# Shaping a nanobody against a DUF1580 protein

Our target is a DUF1580 domain-containing protein from Planctomycetaceae.

Target sequence: MINLKTETLLTLREATERVPGSPHVSTLHRWVKHGLKGIRLESCLVGGRRVTSVEAVGRFSHAITEKVDQRLSATTNDASASFDEVAAELVRAGL

Starting nanobody, numbered sequentially along the chain: DVQLVESGGGLVQPGGSLRLSCAASESYISINPMAWYRQGPGEQRELVAVILNFGNTLYADSVKGRFTISRDNAKNMVYLLMSNLRPEDTAVYYCNRVRGSPWGQGTQVTVSS

In silico complex, binder last:
Amino acid sequence: MINLKTETLLTLREATERVPGSPHVSTLHRWVKHGLKGIRLESCLVGGRRVTSVEAVGRFSHAITEKVDQRLSATTNDASASFDEVAAELVRAGL
Amino acid sequence: DVQLVESGGGLVQPGGSLRLSCAASESYISINPMAWYRQGPGEQRELVAVILNFGNTLYADSVKGRFTISRDNAKNMVYLLMSNLRPEDTAVYYCNRVRGSPWGQGTQVTVSS
Repeated sequence: MINLKTETLLTLREATERVPGSPHVSTLHRWVKHGLKGIRLESCLVGGRRVTSVEAVGRFSHAITEKVDQRLSATTNDASASFDEVAAELVRAGL
Repeated sequence: DVQLVESGGGLVQPGGSLRLSCAASESYISINPMAWYRQGPGEQRELVAVILNFGNTLYADSVKGRFTISRDNAKNMVYLLMSNLRPEDTAVYYCNRVRGSPWGQGTQVTVSS
């Protein structure tokens, strides 16, 4: 949950410039609206504008990475899910 | 064309440590998710470690707990700290962006008693 008093608030357009990897604004909208791997980017409305935070993007990226790491560990005795394929998927998703 | 230069490889005994370095021309490392790959004799190049743009890391199961990838964006460098090395870690190590090209020459790591 975004703490409006302590976090660095960004519009989604501002996030394209201040977030590592400089994701396109359409990617940020997708993360908010649809999420990635069942995890949505946290956002809220401030003055009628959709905002997120530097800290929220960090939490999102961390949660995705933890989920992927758990999936990779769960398939150690099954060679069907490759580390390379999972890494490429994350990169395509904007991480 | 980007140029990637891996270094820090060598001959080490089992249980030993090495730190690999990767330099790139241009700002290649600071703008991409970066990875280390390795290729053993007669094998395909395999992904070993990844560092994402937010600094999160992922590792192949065979190296978890032993290898640490890191990045210094100011110096345009990526590192791989390898600890508790095993003979099966013997390979040529390459850095690149995830599924990138072209490849550098790599750096040889040989773990042998």

Every structure and binding outcome here is computed rather than measured.

## The CDR2 loop

Trial 1 makes the changes N53D and L58N, and our calculations indicate that they strongly disfavor complex formation. In the starting binder, N53 rests against target P20 and G21, while L58 lies against target T65, V68, D69 and F83. The variant cannot be placed reliably on the target. Perhaps these partly nonpolar surroundings suit neither a new charge nor a polar amide. The start remains our working design.

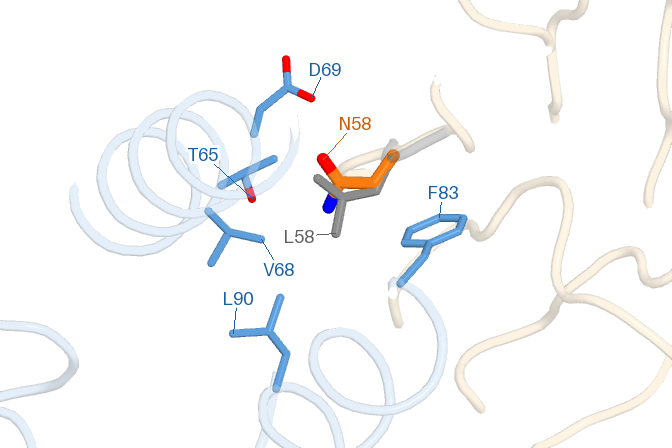
L58N is laid onto the earlier pose, with the old side chain gray, the new one orange, and target residues including T65, V68 and F83 blue. Each close-up shows one of several predicted models, with close polar atoms joined by dashes; the description keeps to bonds found in a majority of the models.

With L52M and F54Y in trial 2, the binder is predicted to bind far more loosely. M52 extends leucine's contact with target L95 to L90 and V91. But Y54, while picking up target G58, loses target V19 and L95, and the binder's N53 and N56 also give up some packing. Tyrosine's hydroxyl may be unwelcome in this hydrophobic patch, though methionine could share the blame.

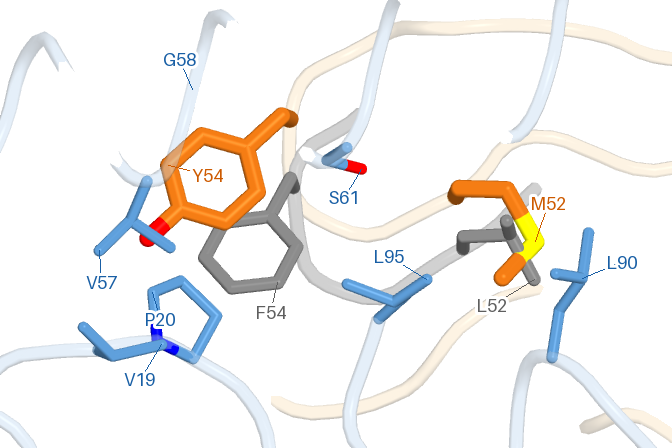
F54Y and L52M appear with target V19, P20, V57, L90 and L95.

The F54Y and R99S variant of trial 3 loses much of its predicted affinity, and its position on the target is uncertain. Besides repeating the tyrosine, it removes the CDR3 arginine that forms a salt bridge with target D84. Serine has neither the charge nor the reach to replace it.

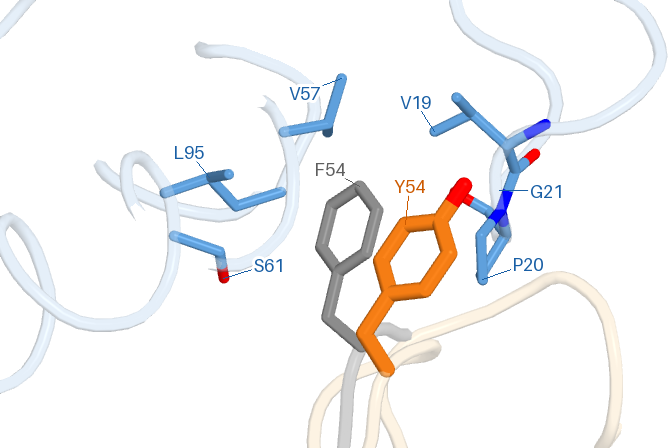
F54Y is laid onto the earlier pose beside target V19, V57 and L95.

In predicted binding, trial 4, N53R with F54N, is a large step backward. No dependable complex emerges. The binder's F54 normally sits among target V19, P20, V57, S61 and L95, and a small polar amide is probably a poor substitute for that ring.

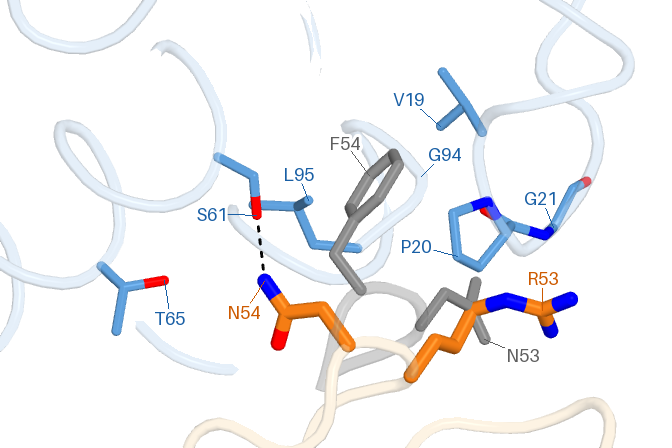
F54N and N53R are shown with target V19, P20, G21 and L95.

With N53R and F54W in trial 5, the binder is predicted to outperform the working design. R53 keeps the backbone hydrogen bond to target L95, packs against that residue, and bonds to the backbone of target G21. W54 retains target V19, V57 and L95 and adds a hydrogen bond to the backbone of target G94.

Notice that this variant differs from the previous one only at position 54. Alongside arginine, then, tryptophan is favored over asparagine, plausibly because it combines a hydrogen bond donor with a broad nonpolar face. Arginine's own contribution is not isolated. We carry both changes forward.

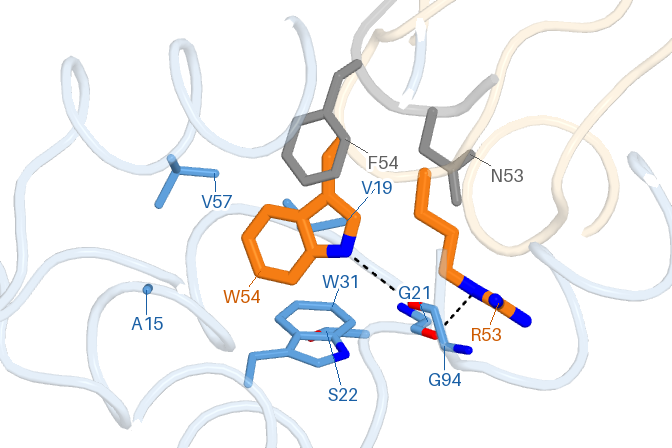
F54W and N53R appear with target V19, G21, W31, V57 and G94.

## Contacts along the target's C-terminal helix

Trial 6 brings P33N and T57S, which our calculations indicate strongly disfavor the complex. The binder's P33, in CDR1, touches target V91, whereas its T57 has no lasting contact. We have no trustworthy pose for the variant, but losing proline's rigid, nonpolar ring seems the likelier cause.

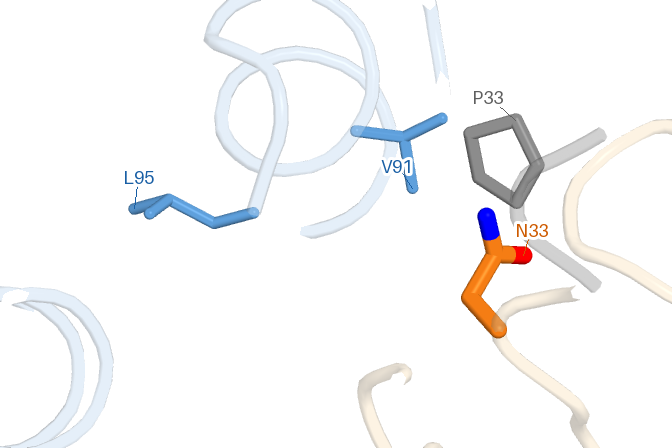
P33N is shown with target V91 and L95.

Once S30R and L58T are introduced in trial 7, the binder is expected to bind more tightly. The contacts do not explain why. Position 30 only grazes target P20 either way, T58 meets target T65 and F83 as leucine does, and the binder's K64 loses its salt bridge to target D69. Both changes join the working design.

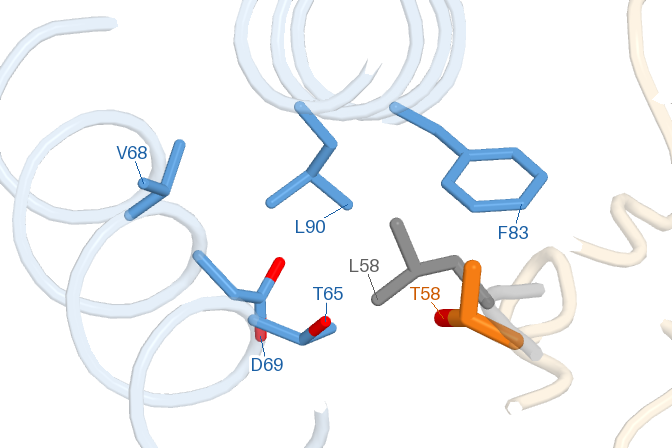
L58T appears with target T65, V68, D69 and F83.

The L52F and R99T variant of trial 8 suffers a large loss of predicted affinity. F52 keeps target L90 but gives up target L95. In the working design, R99 forms salt bridges with target D84 and E85 and leans on A88; threonine merely brushes target V91. Lost charge pairing and an ill-fitting ring could both contribute.

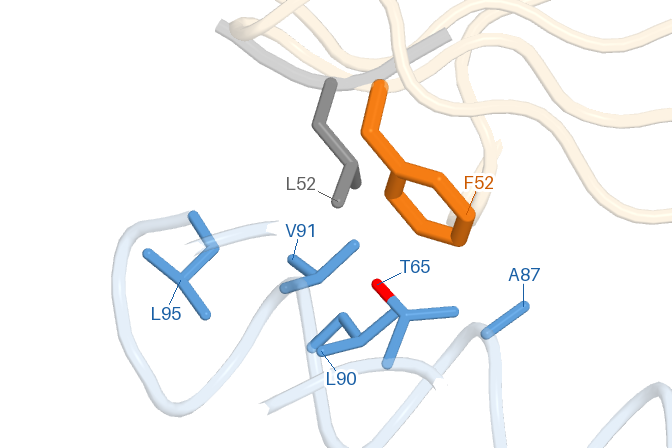
L52F is shown with target A87, L90, V91 and L95.

## The CDR2 tip and the neighboring loops

For computed binding, W54N with T58L in trial 9 is a major setback, leaving no reliable pose. The binder's W54 now lies among target V19, P23, L28, W31, V57 and L95, a hydrophobic surface asparagine could hardly cover. Since leucine at 58 is tolerated in earlier designs, suspicion falls mainly on the missing tryptophan.

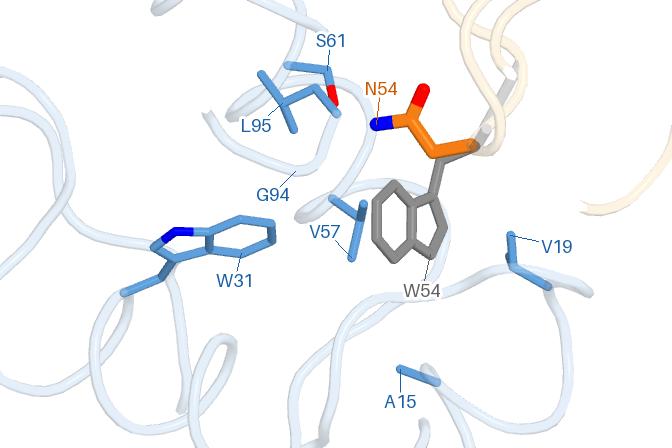
W54N is laid onto the earlier pose beside target V19, W31, V57 and L95.

With R53Y and W54F in trial 10, the binder is predicted to fall far short of the working design. R53 hydrogen bonds to the target backbone at G21, G94 and L95, an arrangement a stiff tyrosine may disturb, while phenylalanine offers less surface than tryptophan. The variant's placement is too uncertain to check either idea.

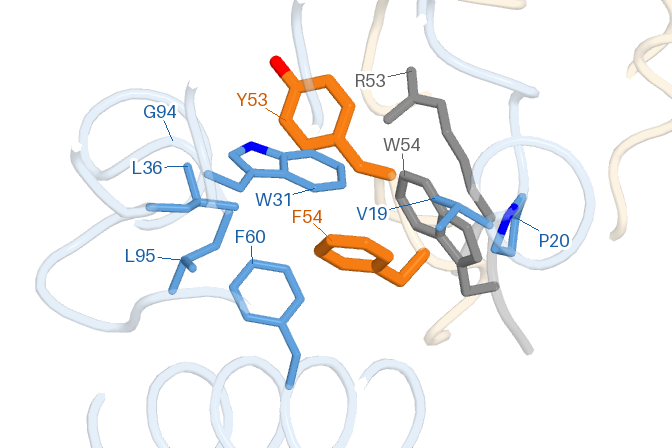
W54F and R53Y appear with target V19, P20, W31 and L95.

Trial 11 pairs P33L with R99K, and our calculations indicate that complex formation is much less favorable. Lysine preserves the positive charge that pairs with target D84 and E85, yet no convincing pose results. Arginine's branched tip may matter, or leucine may not fit where proline meets target V91.

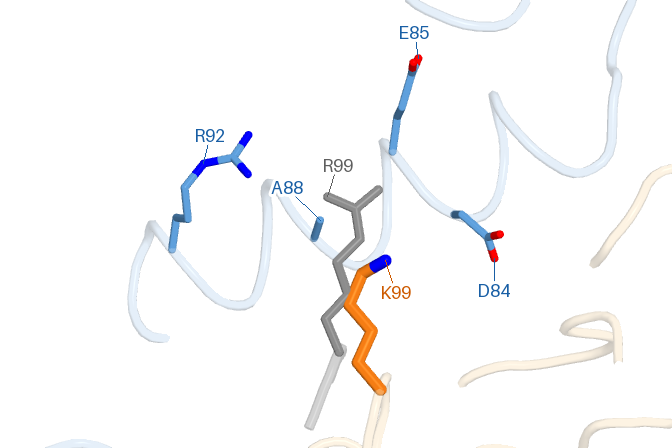
R99K is shown with target D84, E85, A88 and R92.

Given G55D and N56A in trial 12, the binder is predicted to hold the target more tightly. Position 55 has no persistent contact before or after. A56 only skims target S61, giving up asparagine's hydrogen bond to target T65. Meanwhile, the binder's W54 leaves target L95 and gains a hydrogen bond to the backbone of target A15. The benefit may therefore be indirect, with the loop reseating its tryptophan. We keep both changes.

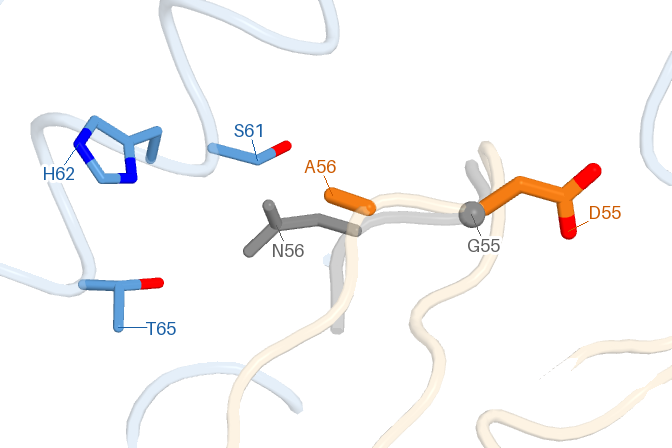
N56A and G55D appear with target S61, H62 and T65.

The R53H and Y59S variant of trial 13 drops sharply in modelled affinity and has no well-defined pose. Histidine may be too short to reproduce arginine's contacts with target V19, G21 and G94. The binder's Y59 hardly reaches target F83, though it could help support the nanobody's own fold.

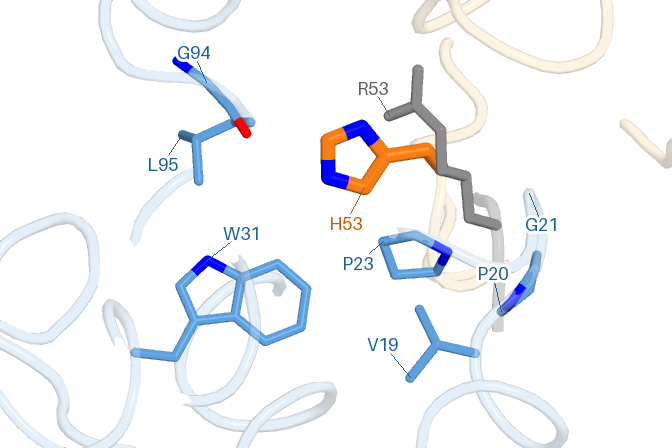
R53H is shown with target V19, G21, G94 and L95.

## The target surface from F83 to R92

In predicted binding, trial 14, P33A with R99L, is a long step backward. Leucine cannot form the salt bridges to target D84 and E85, and alanine offers target V91 less surface than proline. Either loss could matter, and the variant's own contacts remain unresolved.

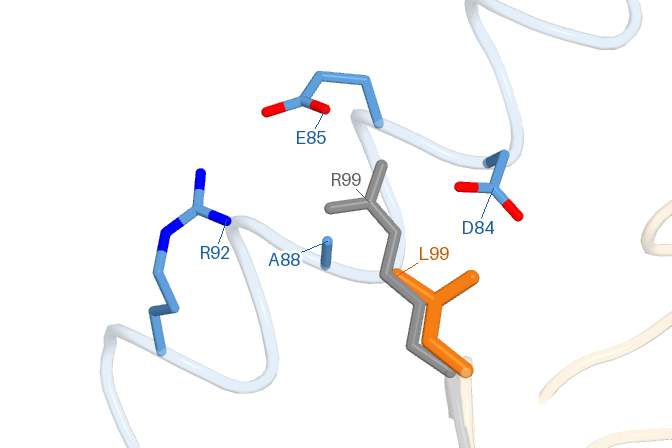
R99L is laid onto the earlier pose beside target D84, E85, A88 and R92.

With R30S and T58R in trial 15, the binder badly underperforms the working design in our calculations and finds no settled position. S30 restores the starting residue at a site that scarcely meets target P20. The likelier trouble is a long, charged arginine where compact threonine sits against target T65 and F83.

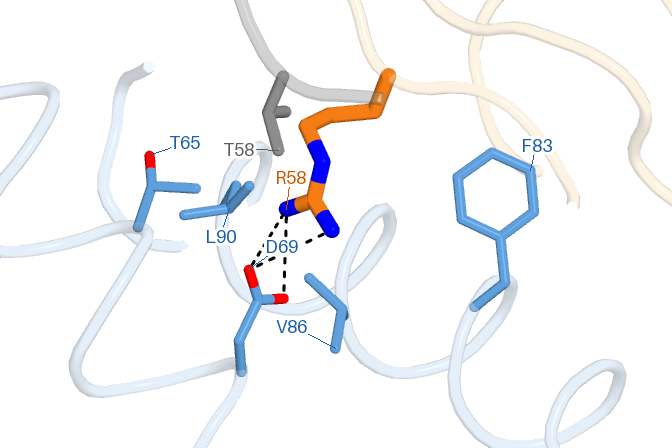
T58R appears with target T65, D69, F83 and L90.

Trial 16 combines P33L and V98T, which we calculate to weigh heavily against complex formation. Both original residues touch target V91, and V98 also meets target A87. Threonine has roughly valine's shape but brings a hydroxyl to this nonpolar surface, and leucine may crowd it. Without a credible pose, both explanations stay tentative.

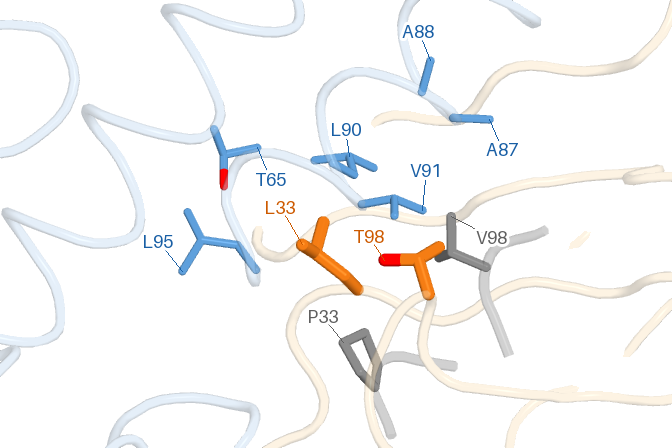
V98T and P33L are shown with target A87, A88, L90 and V91.

Once V50I and T58N are made in trial 17, the binder is expected to bind much more loosely. I50 packs more fully than valine against target F83 and A87, and N58 retains target T65 and F83, so local contacts do not explain the drop. Farther away, the binder's R53 loses its hydrogen bond to target G94 and its W54 loses target S22, suggesting a shift in CDR2.

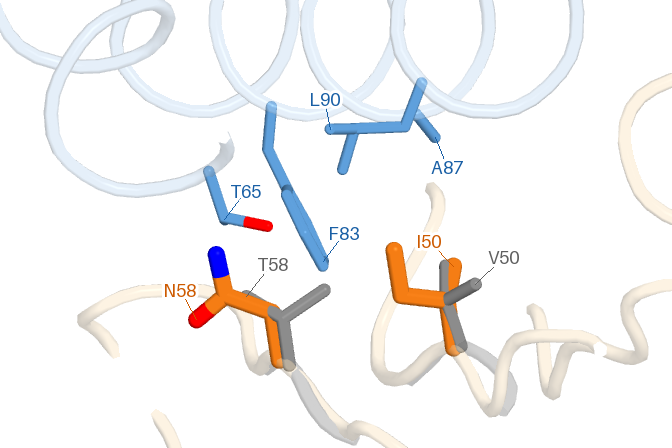
T58N and V50I appear with target T65, F83, A87 and L90.

## The whole interface

The best design overall comes from trial 12. It carries S30R, N53R, F54W, G55D, N56A and L58T, and its predicted binding is far better than the start's.

Final sequence: DVQLVESGGGLVQPGGSLRLSCAASESYIRINPMAWYRQGPGEQRELVAVILRWDATTYADSVKGRFTISRDNAKNMVYLLMSNLRPEDTAVYYCNRVRGSPWGQGTQVTVSS

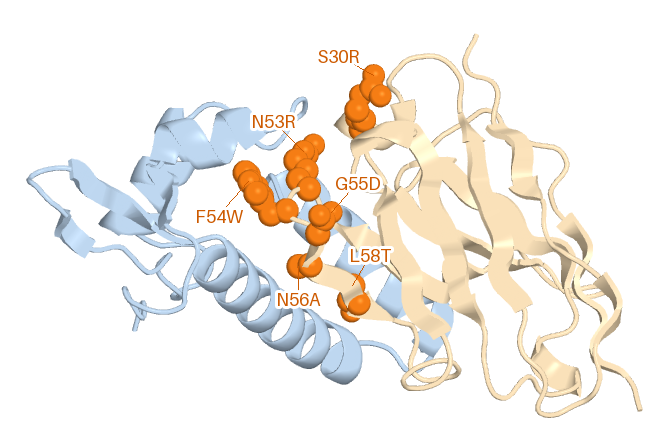
The final complex shows the target in pale blue and the binder in pale orange, with side chains changed from the start as orange spheres.

So what does this target want? The predictions favor a binder with tryptophan at 54, covering the hydrophobic patch around target V19, L28, W31 and V57, and arginine at 53, bonding to the target backbone. Along the C-terminal helix, they favor keeping the binder's R99 opposite target D84 and E85, its nonpolar P33, L52 and V98 against target A87, L90 and V91, and its L47, T58 and A60 around target F83. The binder's R30, D55 and A56 belong to favored pairs but make little direct contact.

The predictions argue against asparagine or tyrosine at 54, aspartate or aromatic rings at 53, asparagine or arginine at 58, and replacing P33, L52 or R99. Because the changes come in pairs, most of these warnings are inferences rather than verdicts on single residues.